# Side-chain replacements in an antibody Fv against an acetolactate synthase small subunit

The site on the acetolactate synthase small subunit from Sporomusaceae posed a mixed chemical problem: its hydrophobic side chains lay among acids, bases and exposed backbone groups. A binder had to cover the nonpolar surface without leaving polar groups unpaired. Every structure and binding outcome described here was computed, not measured.

Target: MKQVLSILLKNQPDALVRLIGVVYRRGFAVESLSVTPAQEPAYACVQAVINDCSASTQLLHQVRKLVPVVSADILSADAVLPKTSLPFSSRHLTT

Starting Fv: VH: EVQLVESGGGLVQPGKSLKLSCEASGFTFSDYDMHWVRQAPGRGLESVAYIAFKGNLIKYADAVKGRFTVSRDNAKNLLFLQMNILKSEDTAMYYCARESLQHQYWGQGTMVTVSS VL: DIQMTQSPSSLPASLGDRVTINCQASQDIRRRLNWYQQKPGKAPKLLIYYADRLADGVPSRFSGSGSGRDSSFTISSLESEDIGSYYCQQNDFTSSTFGPGTKLEIK

Numbering is sequential along each chain, and residues not assigned to VH or VL belong to the target. Each design was compared with the incumbent, the best so far, initially the starting Fv.

## Design 1: VL Y49W+Y50I+R53N

Framework residue VL Y49 had no consistent contact. In CDR-L2, VL Y50 lay against target L75, while VL R53 touched A79 and hydrogen-bonded to the D78 backbone. The design ranked lower. No reliable binding mode emerged, and no single replacement could be blamed.

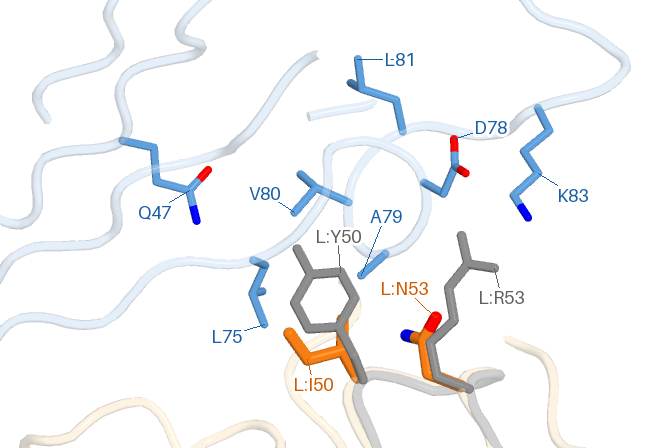
VL R53N and Y50I overlaid on the incumbent's pose near target L75, D78 and A79, with old side chains gray, new ones orange and target residues blue. Only one of the repeated predictions is pictured each time, with dashes for its possible hydrogen bonds; only those that persist from model to model count as bonds in the text.

## Design 2: VH Q102V

VH Q102, in CDR-H3, rested on target L75. With valine, computed binding went down and the pose became uncertain. A hydrophobic side chain was apparently not enough; valine's branched shape may have suited the loop poorly.

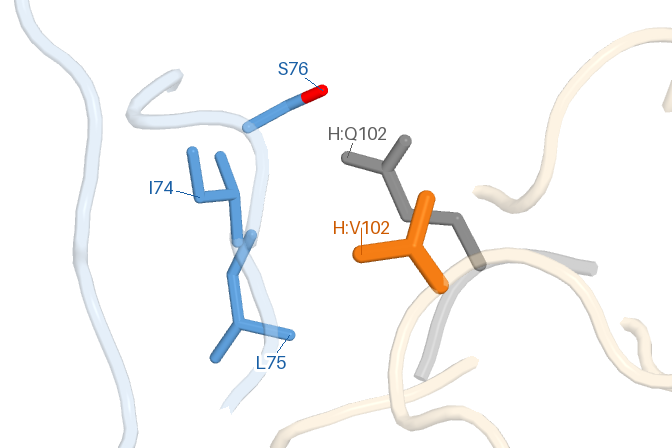
VH Q102V beside target I74, L75 and S76.

## Design 3: VL Y50S

Serine replaced the VL Y50 ring that covered target L75. This was predicted to be deleterious. The Fv could not be placed confidently, perhaps because serine offered too little nonpolar surface.

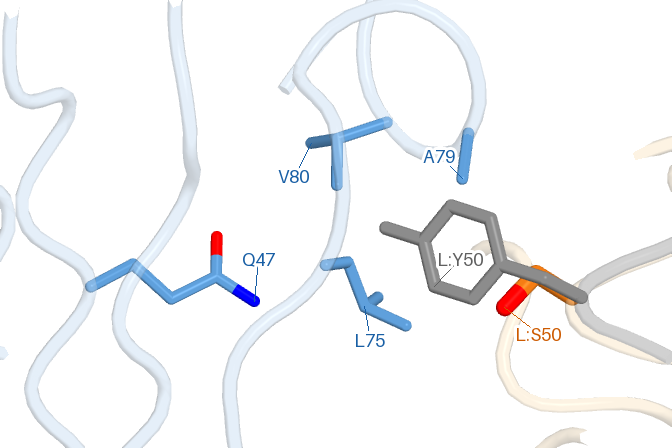
VL Y50S overlaid on the incumbent's pose near target L75, A79 and V80.

## Design 4: VH F53Y+S100N+Q102V

VH F53, in CDR-H2, contacted target R64, V70 and S71. In CDR-H3, VH S100 hydrogen-bonded to D73 and VH Q102 touched L75. Predicted binding was reduced, with no dependable pose. VH Q102V, already unfavorable alone, may have been responsible.

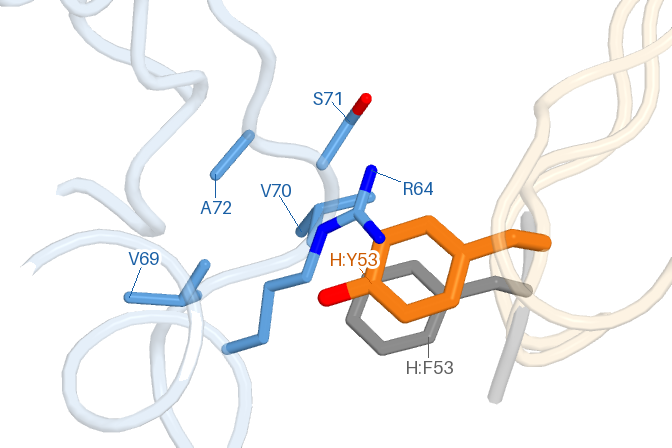
VH F53Y near target R64, V70 and S71.

## Design 5: VH A52F

VH A52, in CDR-H2, only grazed target V70. Phenylalanine was computed to be unfavorable. The complex was poorly defined, possibly because the ring lacked room.

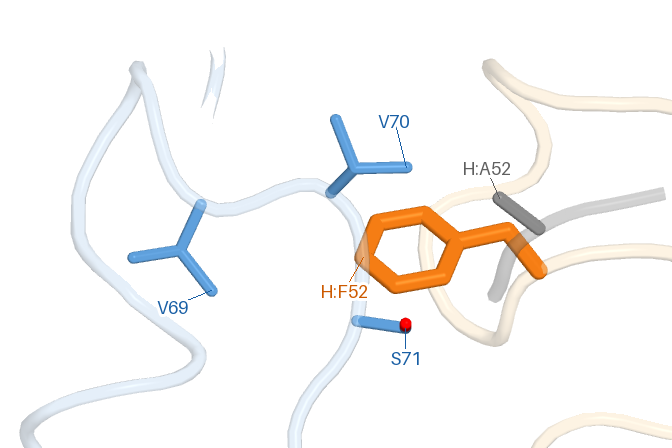
VH A52F near target V69, V70 and S71.

## Design 6: VH F53Y+L57Y and VL R53N

In CDR-H2, VH F53 met target R64, V70 and S71, and VH L57 met Y43 and V70. VL R53 bonded to the D78 backbone. This combination ranked higher and became the incumbent.

Both tyrosines kept the earlier packing and added hydrogen bonds, VH Y53 to the R64 backbone and VH Y57 to E40. VL N53 bonded to K83 and the A79 backbone, while VL R31 and D52 reached the V80 and K83 backbones, respectively. These gains may together have outweighed losing the VH K59 salt bridge to E40 and the VL F93 contact with C45.

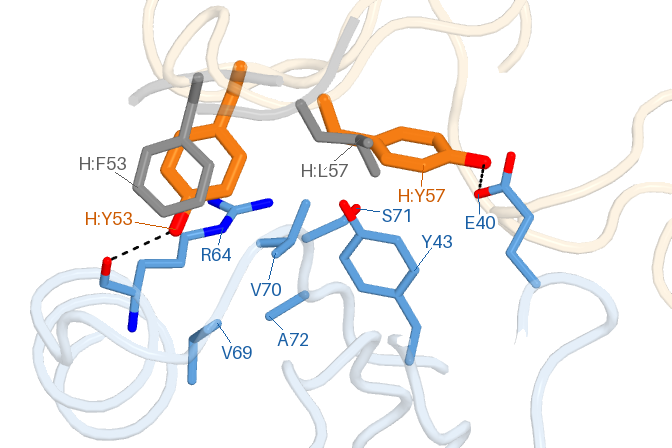
VH F53Y and L57Y near target E40, Y43, R64 and V70.

## Design 7: VH Q102P and VL R32K+S95Q

VH Q102 touched target L75, VL R32 in CDR-L1 hydrogen-bonded to S6, and VL S95 in CDR-L3 brushed Q39. Predicted binding was greatly improved, and all three replacements were carried forward.

VH P102 stayed against L75, and the longer VL Q95 hydrogen-bonded to Q39. VL K32 made no lasting contact, and VH S100 and L101 let go of D73. Proline may have stiffened CDR-H3 while glutamine added polar reach, but their contributions were not separated.

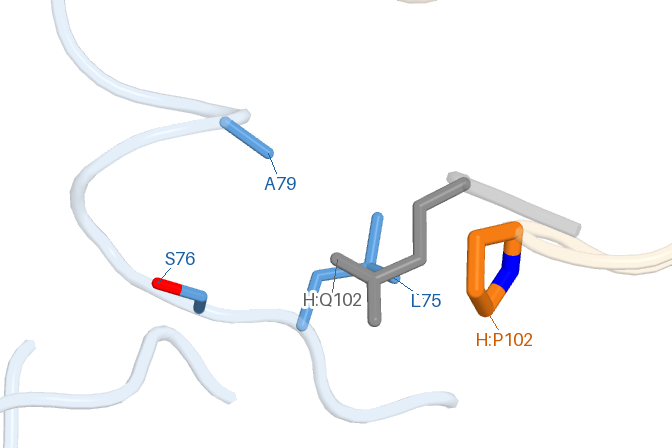
VH Q102P near target L75, S76 and A79.

## Design 8: VH Y53F+P102E and VL Q95N

VH Y53 bonded to the target R64 backbone and touched S71, VH P102 met L75, and VL Q95 bonded to Q39. Computed binding went down sharply, and the pose shifted.

VH F53 retained only its R64 packing, and the shorter VL N95 touched Q39 without a hydrogen bond. VH E102 kept L75 and bonded to the S76 backbone, which apparently did not offset losing the other bonds or proline's rigidity.

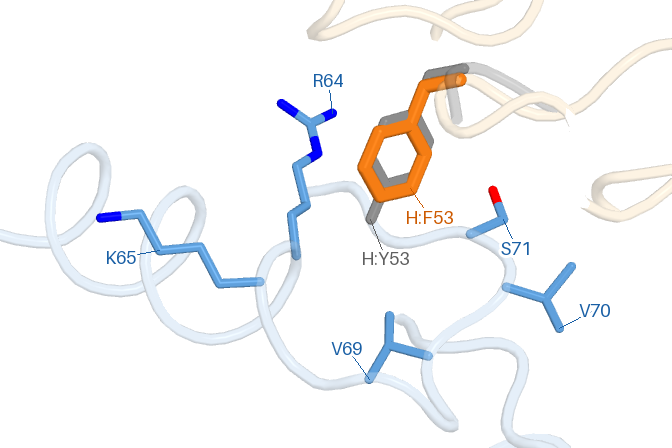
VH Y53F near target R64, V70 and S71.

## Design 9: VH K54W

VH K54, in CDR-H2, donated hydrogen bonds to the backbone of target R64, L66 and V69. Tryptophan ranked far lower and gave no credible pose. Lysine's ammonium group can serve clustered carbonyls at a helix end, which a bulky indole probably could not.

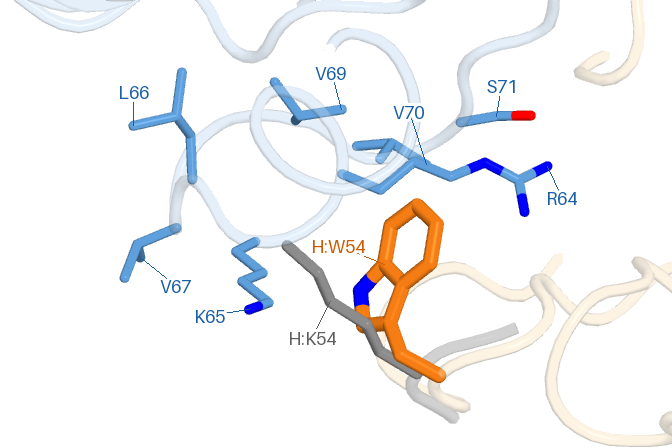
VH K54W overlaid on the incumbent's pose near target R64, L66 and V69.

## Design 10: VH D31W+Y53W and VL Y49M

The backbone of VH D31, in CDR-H1, bonded to target R64, whose own backbone bonded to VH Y53. VL Y49 skimmed A79. The replacements were predicted to be strongly deleterious, leaving the binding mode unresolved. Two tryptophans may have crowded R64.

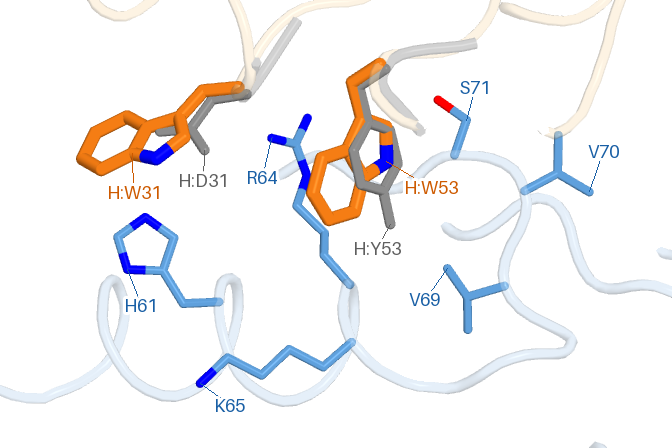
VH Y53W and D31W overlaid on the incumbent's pose near target H61, R64 and K65.

## Design 11: VH Y57F and VL N53D+T94E

VH Y57 bonded to target E40 and touched Y43 and V70, VL N53 bonded to the A79 backbone, and VL T94 in CDR-L3 lightly contacted L8 and E40. Predicted binding was much reduced, without a trustworthy pose. Glutamate may have repelled E40, and aspartate lacks asparagine's side-chain hydrogen-bond donor.

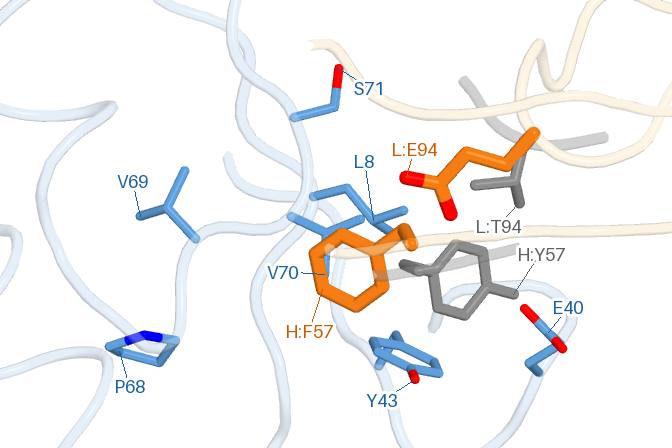
VH Y57F and VL T94E overlaid on the incumbent's pose near target L8, E40 and Y43.

## Design 12: VH Y53F and VL N53R+N91H

VH Y53 and VL N53 bonded to the target backbone at R64 and A79, respectively; VL N91 in CDR-L3 had no regular partner. The set was computed to be highly unfavorable, and the Fv's placement was uncertain. Reversing two design 6 replacements plausibly cost those bonds, although the histidine may also have contributed.

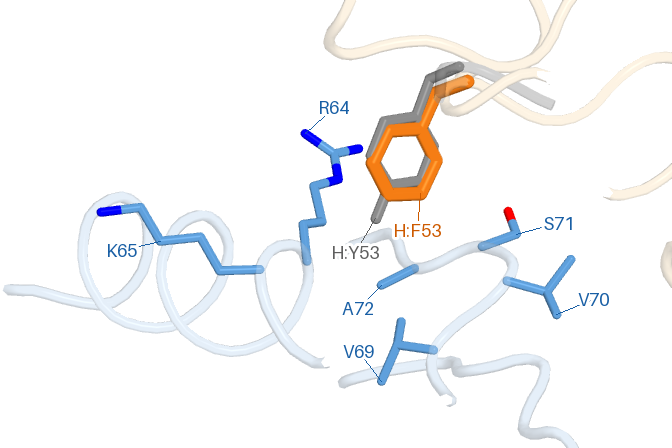
VH Y53F among target R64, K65, V70 and S71.

## Design 13: VH E99L

VH E99, in CDR-H3, made no persistent target contact. Leucine was predicted to be beneficial, and this design became the incumbent.

VH L99 did not engage the target either. Elsewhere, VL D52 gained a salt bridge to K83, while VL R31 came near that like charge. The contacts did not directly explain the gain; removing a possibly buried acid may have stabilized the loop.

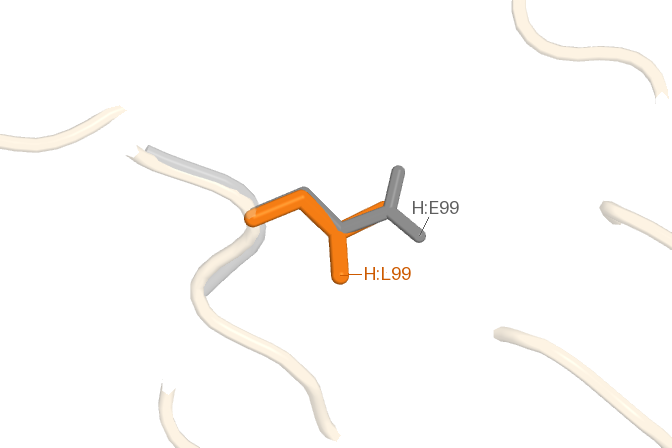
VH E99L, with no target residue close enough to be drawn.

## Design 14: VH L101I and VL Y49W+Y50I

VH L101 in CDR-H3 touched target L75, VL Y49 grazed A79, and VL Y50 spanned L75 and V80. Predicted binding was essentially unchanged, so the incumbent stayed.

VH I101 kept L75, VL W49 settled against A79, and VL I50 retained only V80. Nonpolar gains and losses may have balanced. The same VL pair had appeared in design 1, suggesting that its effect depended on the surrounding sequence.

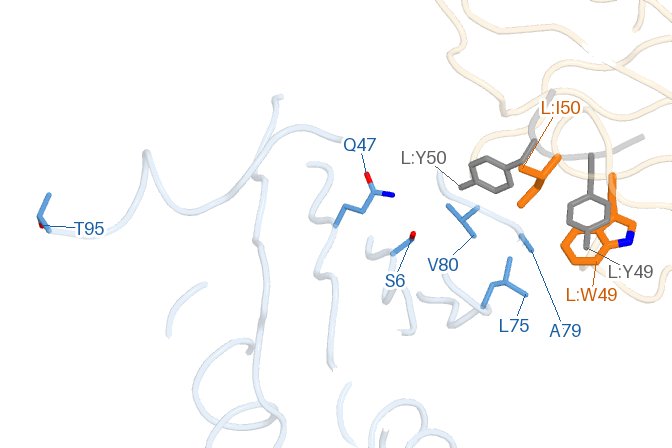
VL Y50I and Y49W near target L75, A79 and V80.

## Design 15: VH Y57F

VH Y57 hydrogen-bonded to target E40 and lay against Y43 and V70. Removing its hydroxyl was predicted to be neutral, and tyrosine was retained.

VH F57 contacted all three residues, and VH K59 regained its E40 salt bridge, perhaps compensating. This pointed to the VL replacements as the likelier problem in design 11.

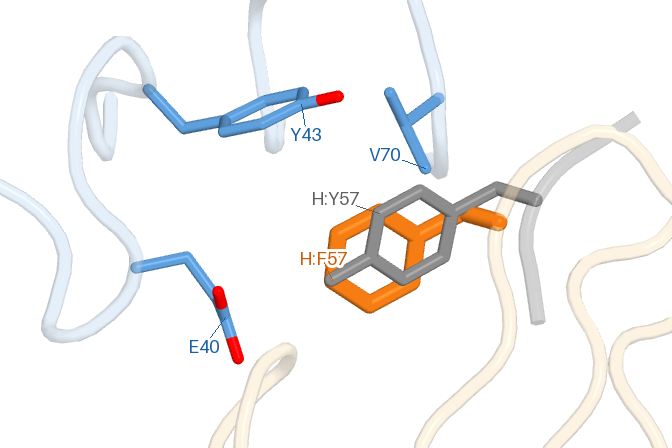
VH Y57F beside target E40, Y43 and V70.

## The best design and the target's preferences

Design 13 was best overall, ranking far higher than the start with a confidently predicted interface. It carried VH F53Y+L57Y+E99L+Q102P and VL R32K+R53N+S95Q.

Final Fv: VH: EVQLVESGGGLVQPGKSLKLSCEASGFTFSDYDMHWVRQAPGRGLESVAYIAYKGNYIKYADAVKGRFTVSRDNAKNLLFLQMNILKSEDTAMYYCARLSLPHQYWGQGTMVTVSS VL: DIQMTQSPSSLPASLGDRVTINCQASQDIRRKLNWYQQKPGKAPKLLIYYADNLADGVPSRFSGSGSGRDSSFTISSLESEDIGSYYCQQNDFTQSTFGPGTKLEIK

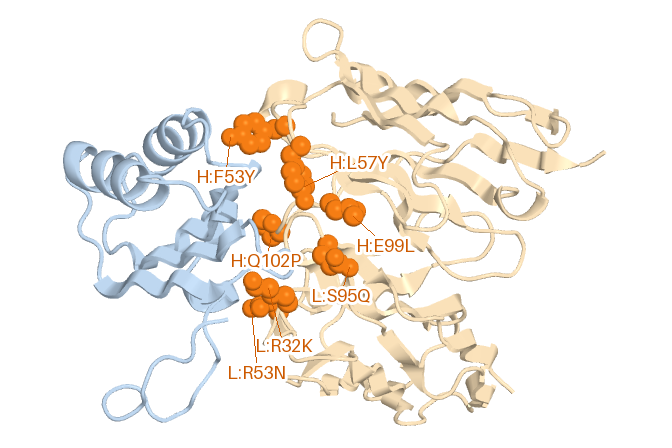
The final complex, with the target pale blue, the Fv pale orange and side chains that differ from the start as orange spheres.

The predictions favored hydrogen-bond donors facing the target backbone: lysine at VH 54 for R64, L66 and V69, tyrosine at VH 53 for R64, and asparagine at VL 53 for A79. Target Y43 and V70 accepted either tyrosine or phenylalanine at VH 57. The L75 and V80 patch suited nonpolar cover from VH L101, VH P102 and VL Y50. Glutamine at VL 95 reached Q39, and leucine was preferred to glutamate at VH 99. VH D33 at S71 and VL F93 across S6, I7 and L8 persisted but were never varied.

The predictions disfavored phenylalanine at VH 52, tryptophan at VH 54, valine at VH 102 and serine at VL 50, each tested alone. Evidence from combinations also argued, less firmly, against bulky rings crowding R64 and new acids facing E40 or the A79 backbone.